Q: The target is the glycine cleavage system H protein from Ciona: MASARLVNAVASKAFKSIQYSRVGFLSISQSNGLLKSFKPHCRRIHTTQLLSDKLFTKDHEWVSIENGVATFGITDYAQEKLGEVVYCELPEVGVECDKDDVIAVVESVKAASDIFAPVSGEVTKANESLVTSPGLINASPEDSAWIAKIKMSNDSDTDGLLNESDYKKLIVSLE

The starting minibinder is: DLIALLYRLMKSYFRMYLKFKKKAKKAKKRGGENSKKYKFYERLAEIAFRLARIVQLLYFKAKRAQ

Backbone model:
Amino acid sequence: MASARLVNAVASKAFKSIQYSRVGFLSISQSNGLLKSFKPHCRRIHTTQLLSDKLFTKDHEWVSIENGVATFGITDYAQEKLGEVVYCELPEVGVECDKDDVIAVVESVKAASDIFAPVSGEVTKANESLVTSPGLINASPEDSAWIAKIKMSNDSDTDGLLNESDYKKLIVSLE
Amino acid sequence: DLIALLYRLMKSYFRMYLKFKKKAKKAKKRGGENSKKYKFYERLAEIAFRLARIVQLLYFKAKRAQ
């Protein structure tokens, strides 16, 4: 299965899913060159949100963890492969999830994609802007279009996550 | 009220989707992706998702008419 989790889309068996899985995988790094800003050096990089280290899953979710709360969404690579997003189903606040359970769905004009919880815990917030403006996932996938926040129940859930370098290697290998 | 009802119904179908996806995952782990139970739960999940999408369209139409 493409990301092993796209199999649930009925339309993915159709002609579209073949096209979806084959399209250029190479757009992933276009915004990447900006992350390592070498201009400021200034004092401490405290406004760290630009520079905060993200972790990644093999299913193309990014995760940012602060104070035991994981914020996650889909990567720029994932939104590029999905195409124009027209629908997003968010988790309900207060529900508990296990790592790797389906927790949300994003649907584009091409296909629907399950989004998997990157960590176990309780959903504390969901980005309701995505209900009214799902295209934000295409415009700002790794910033404004965060999907949910999970209060982690198990700190070791991060042990299997990829750093940015390893995620980039993964994407290149998918050619 | 209709908008609130549609929202609850949409979420109810999505909860069913999640439940069936979890059952399918368990069945796949036990019997592989060709197992009868895996295919059954995946089919139920697809139906639940389709219903959630239909209700979601109605919800947005009702909300825009407001």

A: All structures and binding outcomes discussed here are computed, not measured.

Q: What does M10Y, in the binder's first helix, do?

A: It is computed to be favorable. Met10 only grazes the target's Glu89, whereas tyrosine hydrogen-bonds to both Glu89 and Tyr87, so its hydroxyl plausibly explains the gain. The pose also adjusts: the binder's Gln56 gains a hydrogen bond to Tyr87, while its Lys11 and Lys25 lose bonds to the target backbone. This candidate becomes the template.

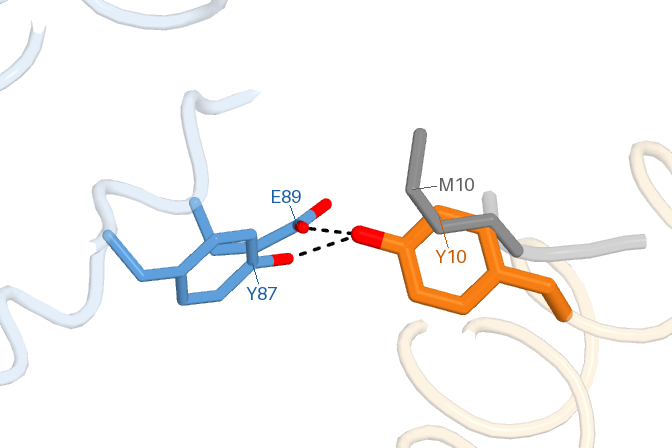
M10Y is shown beside Tyr87 and Glu89, with the old side chain in gray, the new one in orange and target residues in blue. In every panel, a dashed line is a polar contact in that particular model; only those that persist from model to model count as bonds in the text.

Q: How about R15M, further along that helix?

A: This mutation is computed to be unfavorable. Arg15 forms a salt bridge with Glu92 in a target loop. Uncharged methionine finds no lasting contact, and losing that pairing is the likely cost. Arg15 stays.

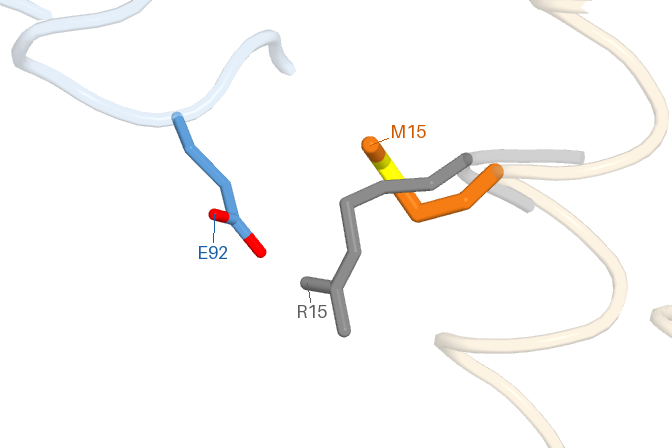
R15M is shown with the target's Glu92.

Q: What if L18I is combined with F49Y in the second helix?

A: Together they are computed to be unfavorable. Ile18 rests against the target's Val102, as leucine does. Tyr49 keeps phenylalanine's contact with the target's Val105 and adds a hydrogen bond to Glu107. These contacts don't explain the decline, and neither mutation is kept.

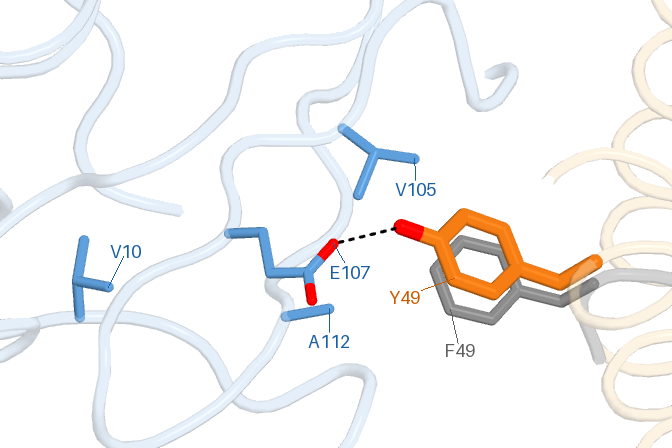
F49Y is shown near the target's Val105, Glu107 and Ala112.

Q: And K21E with Q56V?

A: That pair is computed to be strongly unfavorable, and no reliable pose emerges. In the template, Lys21 lies against the target's Val102 and forms a salt bridge with Asp114, while Gln56 packs and hydrogen-bonds with the target's Tyr87. Glutamate would face a like charge, and valine cannot make a side-chain hydrogen bond. Either could be responsible.

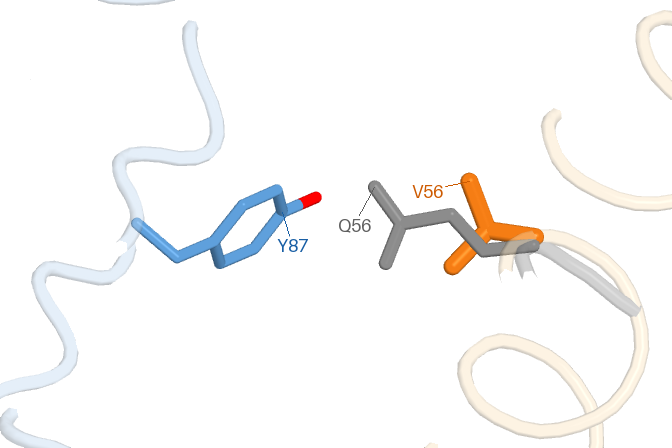
Q56V is laid onto the template's pose beside the target's Tyr87.

Q: What happens with the neighboring mutations Y10F and K11Y?

A: The effect is computed to be very unfavorable, with the binder's placement left uncertain. Phenylalanine lacks the hydroxyl that links Tyr10 to the target's Tyr87 and Glu89, and tyrosine lacks the charge that pairs Lys11 with Glu89. Removing both partners of that glutamate at once may be the problem.

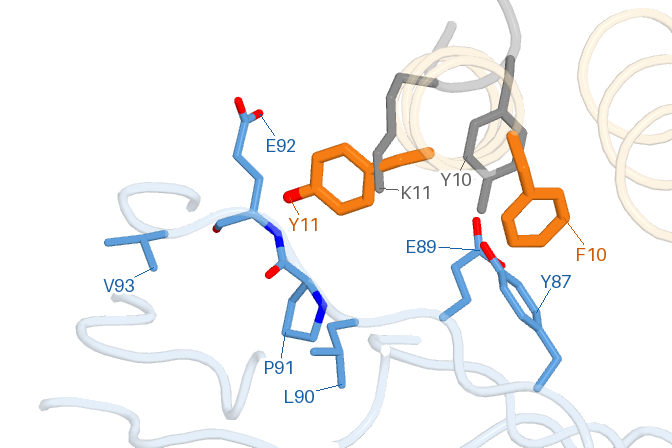
Y10F and K11Y are shown with target residues including Tyr87, Glu89 and Glu92.

Q: How does Y17I fare with K28D, both in the first helix?

A: This candidate is computed to be highly unfavorable and has no dependable pose. Tyr17 hydrogen-bonds to the target's Asp114, which isoleucine cannot do. Lys28 has no regular contact, but aspartate would add negative charge to a helix facing an acidic surface. Their shares of the loss can't be separated.

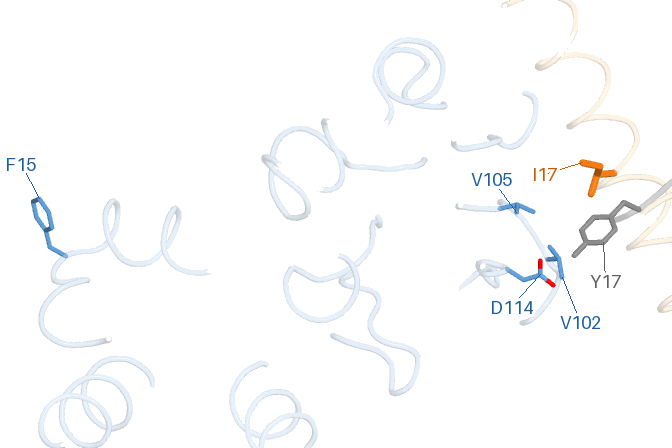
Y17I is shown near the target's Val102, Val105 and Asp114.

Q: What about F49Y paired with M16D?

A: The pair is computed to be about neutral. Binder position 16 makes no steady contact with either side chain. Tyr49 again touches the target's Val105 and hydrogen-bonds to Glu107, without a net benefit here. The template still carries only M10Y.

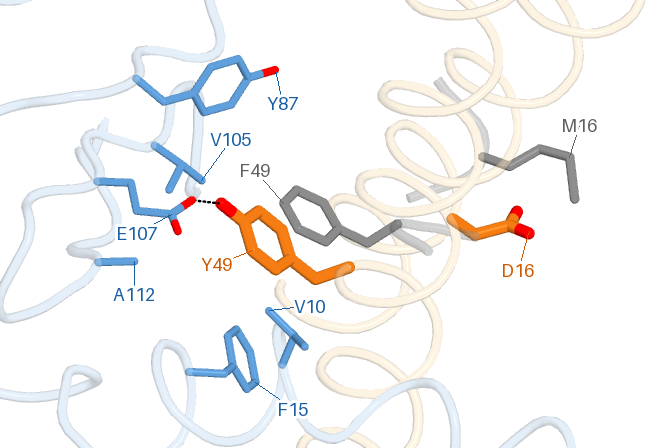
F49Y and M16D are shown with target residues including Phe15, Val105 and Glu107.

Q: Suppose the mutation is R15Y.

A: It is computed to be unfavorable, and the pose is too uncertain to give new contacts. Like methionine, tyrosine cannot replace the salt bridge to the target's Glu92, which suggests that charge is useful here in this template.

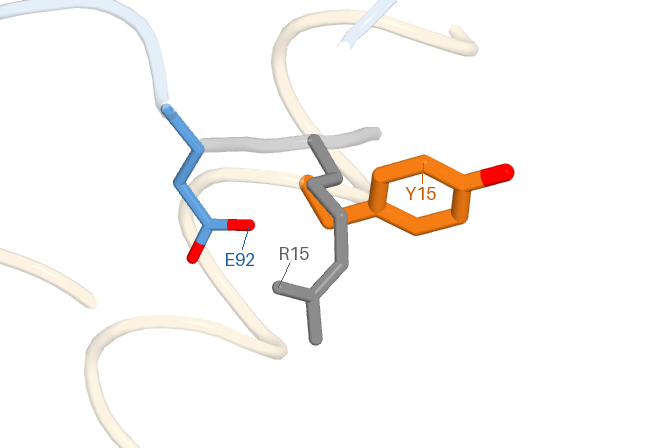
R15Y is shown with the target's Glu92.

Q: What does L18I do by itself?

A: Alone, it is computed to be unfavorable, with no trustworthy pose. Leu18 packs against the target's Val102. Isoleucine is similarly hydrophobic but branches nearer the backbone, which may suit this contact or the helix less well. This mutation could therefore account for the earlier decline alongside F49Y.

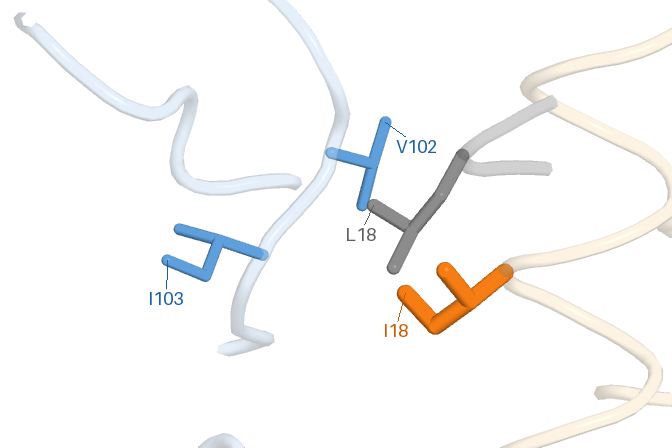
L18I is shown with the target's Val102 and Ile103.

Q: And F49Y together with L57F, both in the second helix?

A: This combination is computed to be favorable. Tyr49 keeps the contact with the target's Val105 and now both packs against and hydrogen-bonds to Glu107. Neither leucine nor phenylalanine at binder position 57 steadily touches the target, so any effect there is probably indirect. Neither mutation can take sole credit, and both join M10Y in the template.

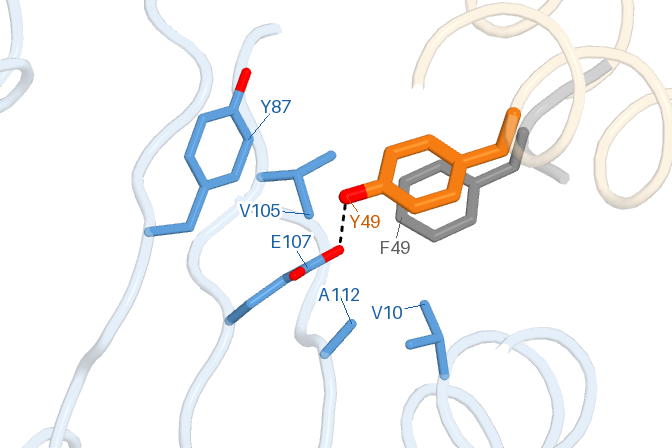
F49Y is shown near the target's Tyr87, Val105 and Glu107.

Q: What comes of L18V with E46Q?

A: They are computed to be unfavorable. The shorter Val18 hardly reaches the target's Val102, and binder position 46 has no stable contact before or after. The shifted pose gains some contacts but loses others, including the hydrogen bond from the binder's Tyr10 to Glu89. Together with the isoleucine result, this suggests that leucine's shape matters at position 18.

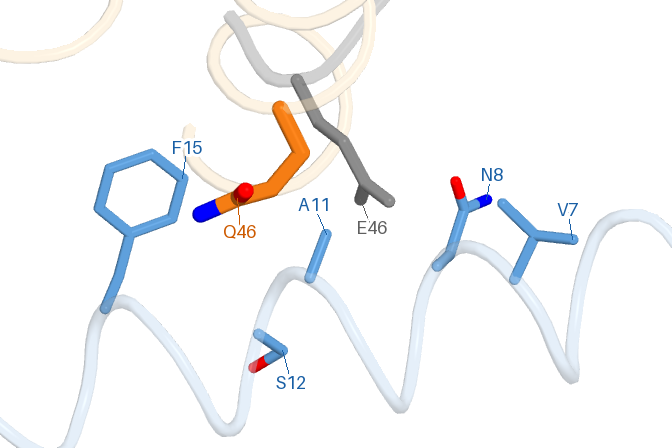
E46Q is shown near the target's Asn8, Ala11, Ser12 and Phe15.

Q: What if two binder tyrosines are replaced, through Y10H and Y49M?

A: The result is computed to be essentially neutral. His10 keeps a hydrogen bond to the target's Glu89 but not to Tyr87, and Met49 still touches the target's Val105 while giving up Glu107. The binder's Lys11 loses its salt bridge, and its Leu18 gains contact with Ile103. Both tyrosines stay, though neither looks indispensable.

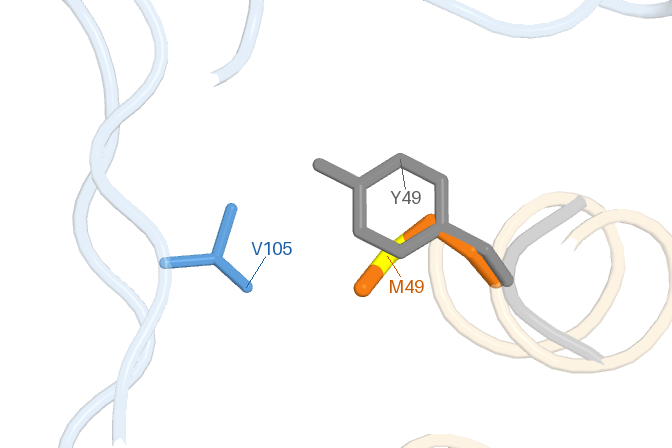
Y49M is shown with the target's Val105, with the old binder laid onto the new pose.

Q: How about K25R with Y49F?

A: Little changes, as the pair is computed to be neutral. Arg25 preserves lysine's salt bridge to the target's Asp101 and contact with Asp100, but not its hydrogen bond to the Lys99 backbone. Phe49 keeps Val105 and loses Glu107. Either positive side chain seems acceptable at binder position 25, and the hydroxyl at 49 appears optional. The template stands.

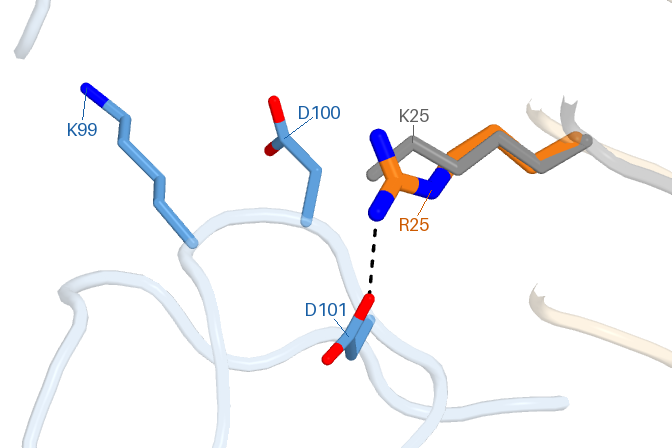
K25R is shown with the target's Lys99, Asp100 and Asp101.

Q: What is the effect of R15N plus K22Y?

A: It is computed to be strongly unfavorable, and the binder has no well-defined placement. In the template, Arg15 pairs with the target's Glu92, and Lys22 with Asp98 and Asp101. Both replacements are uncharged, so weaker attraction to these acidic loops is a reasonable explanation.

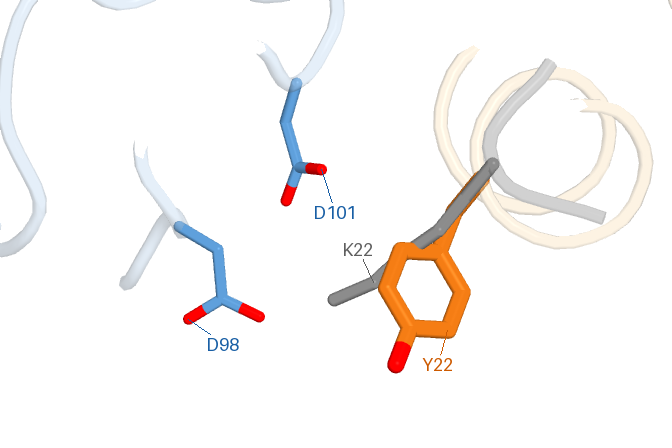
K22Y is shown with the target's Asp98 and Asp101.

Q: And E42M with Q56Y, in the second helix?

A: These are computed to be roughly neutral. Binder position 42 makes no consistent contact either way. Tyr56 packs against the target's Tyr87 without glutamine's hydrogen bond, so a ring seems to be tolerated there. Neither mutation is carried forward.

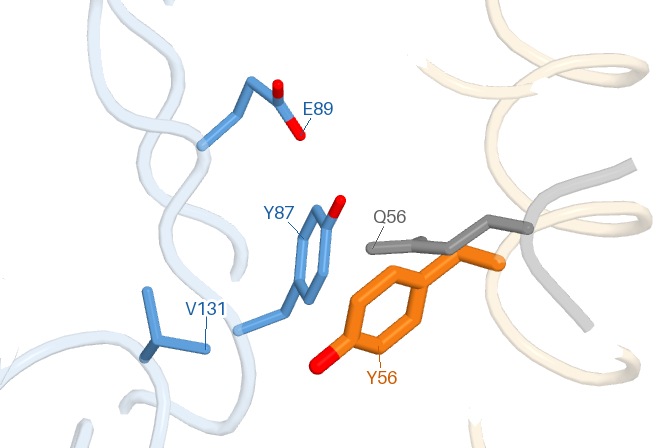
Q56Y is shown with the target's Tyr87, Glu89 and Val131.

Q: What happens when Y10A accompanies R15M?

A: Overall, the candidate is computed to be about neutral. Ala10 loses tyrosine's contacts with the target's Tyr87 and Glu89, and Met15 trades the Glu92 salt bridge for contact with the target's Val95. In the shifted pose, the binder's Lys11 bonds to the Leu90 backbone, its Phe14 reaches Ala104 and its Leu18 reaches Ile103. These gains may offset the losses, so the value of Tyr10 and Arg15 seems to depend on context. The template keeps both.

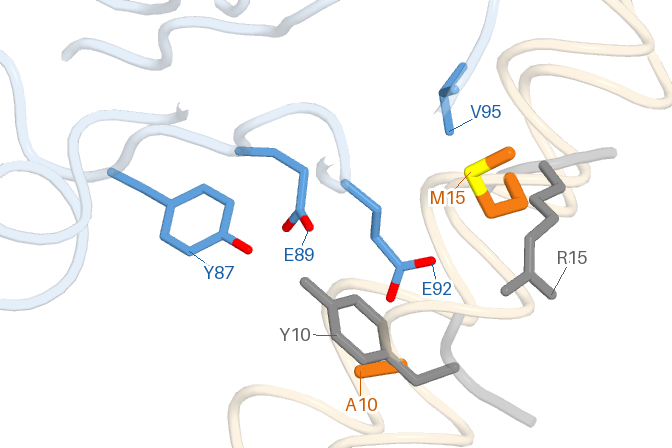
Y10A and R15M are shown with the target's Tyr87, Glu89, Glu92 and Val95.

Q: What about A52H and Q56H, a helical turn apart?

A: This pair is computed to be strongly favorable. Ala52 has no steady contact, whereas His52 hydrogen-bonds to the target's Tyr87 and packs against Glu89. His56 keeps the packing on Tyr87 but lacks glutamine's hydrogen bond. As the pose shifts, the binder's Phe14 and Leu18 reach Ala104 and Ile103, while its Tyr10 lets go of Glu89. Polar rings plausibly suit this mixed aromatic and acidic patch, though neither histidine appears alone. Both enter the template.

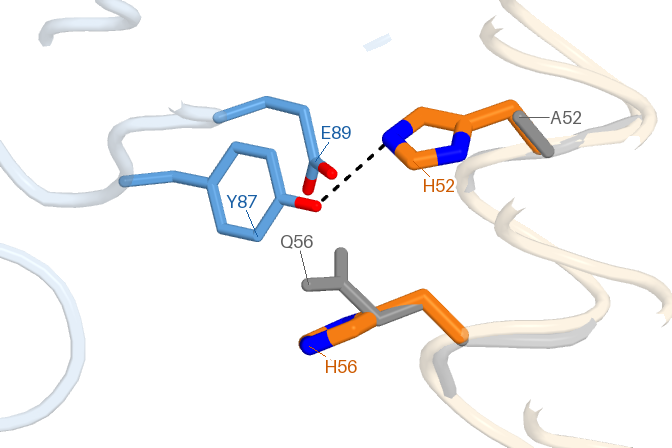
A52H and Q56H are shown with the target's Tyr87 and Glu89, with the old binder laid onto the new pose.

Q: Which design comes out best overall?

A: That last template, carrying M10Y, F49Y, A52H, Q56H and L57F. It is predicted to be far better than the start, with a confidently modelled interface. Its sequence is: DLIALLYRLYKSYFRMYLKFKKKAKKAKKRGGENSKKYKFYERLAEIAYRLHRIVHFLYFKAKRAQ

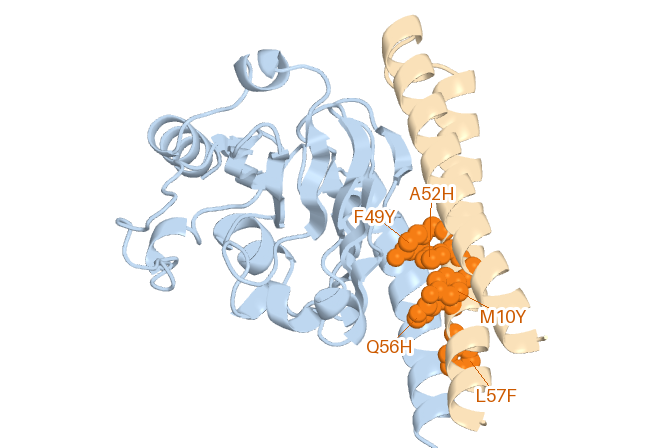
The final complex has the target in pale blue, the binder in pale orange and side chains that differ from the start as orange spheres.

Q: What does this target want from a binder?

A: The predictions favor hydrophobic packing flanked by positive charge. In the binder's first helix, Phe14, Tyr17 and Leu18 cover the target's stretch from Val102 to Val105. Around them, the binder's Lys11 pairs with Glu89, Arg15 with Glu92, Lys21 with Asp114, Lys22 with Asp98 and Asp101, and Lys25 with Asp101. Tyr17 also hydrogen-bonds to Asp114.

In the second helix, they favor the histidines at 52 and 56 against the target's Tyr87, with the binder's Arg53 packing there too and pairing with Glu107. Binder position 49 takes a sizable side chain against Val105, with tyrosine, phenylalanine and methionine all tolerated. Tyrosine at binder position 10 helps early but later appears replaceable.

The predictions argue against isoleucine or valine at binder position 18, and against removing or reversing the first helix's positive charges without compensating contacts, although much of that evidence comes from paired mutations.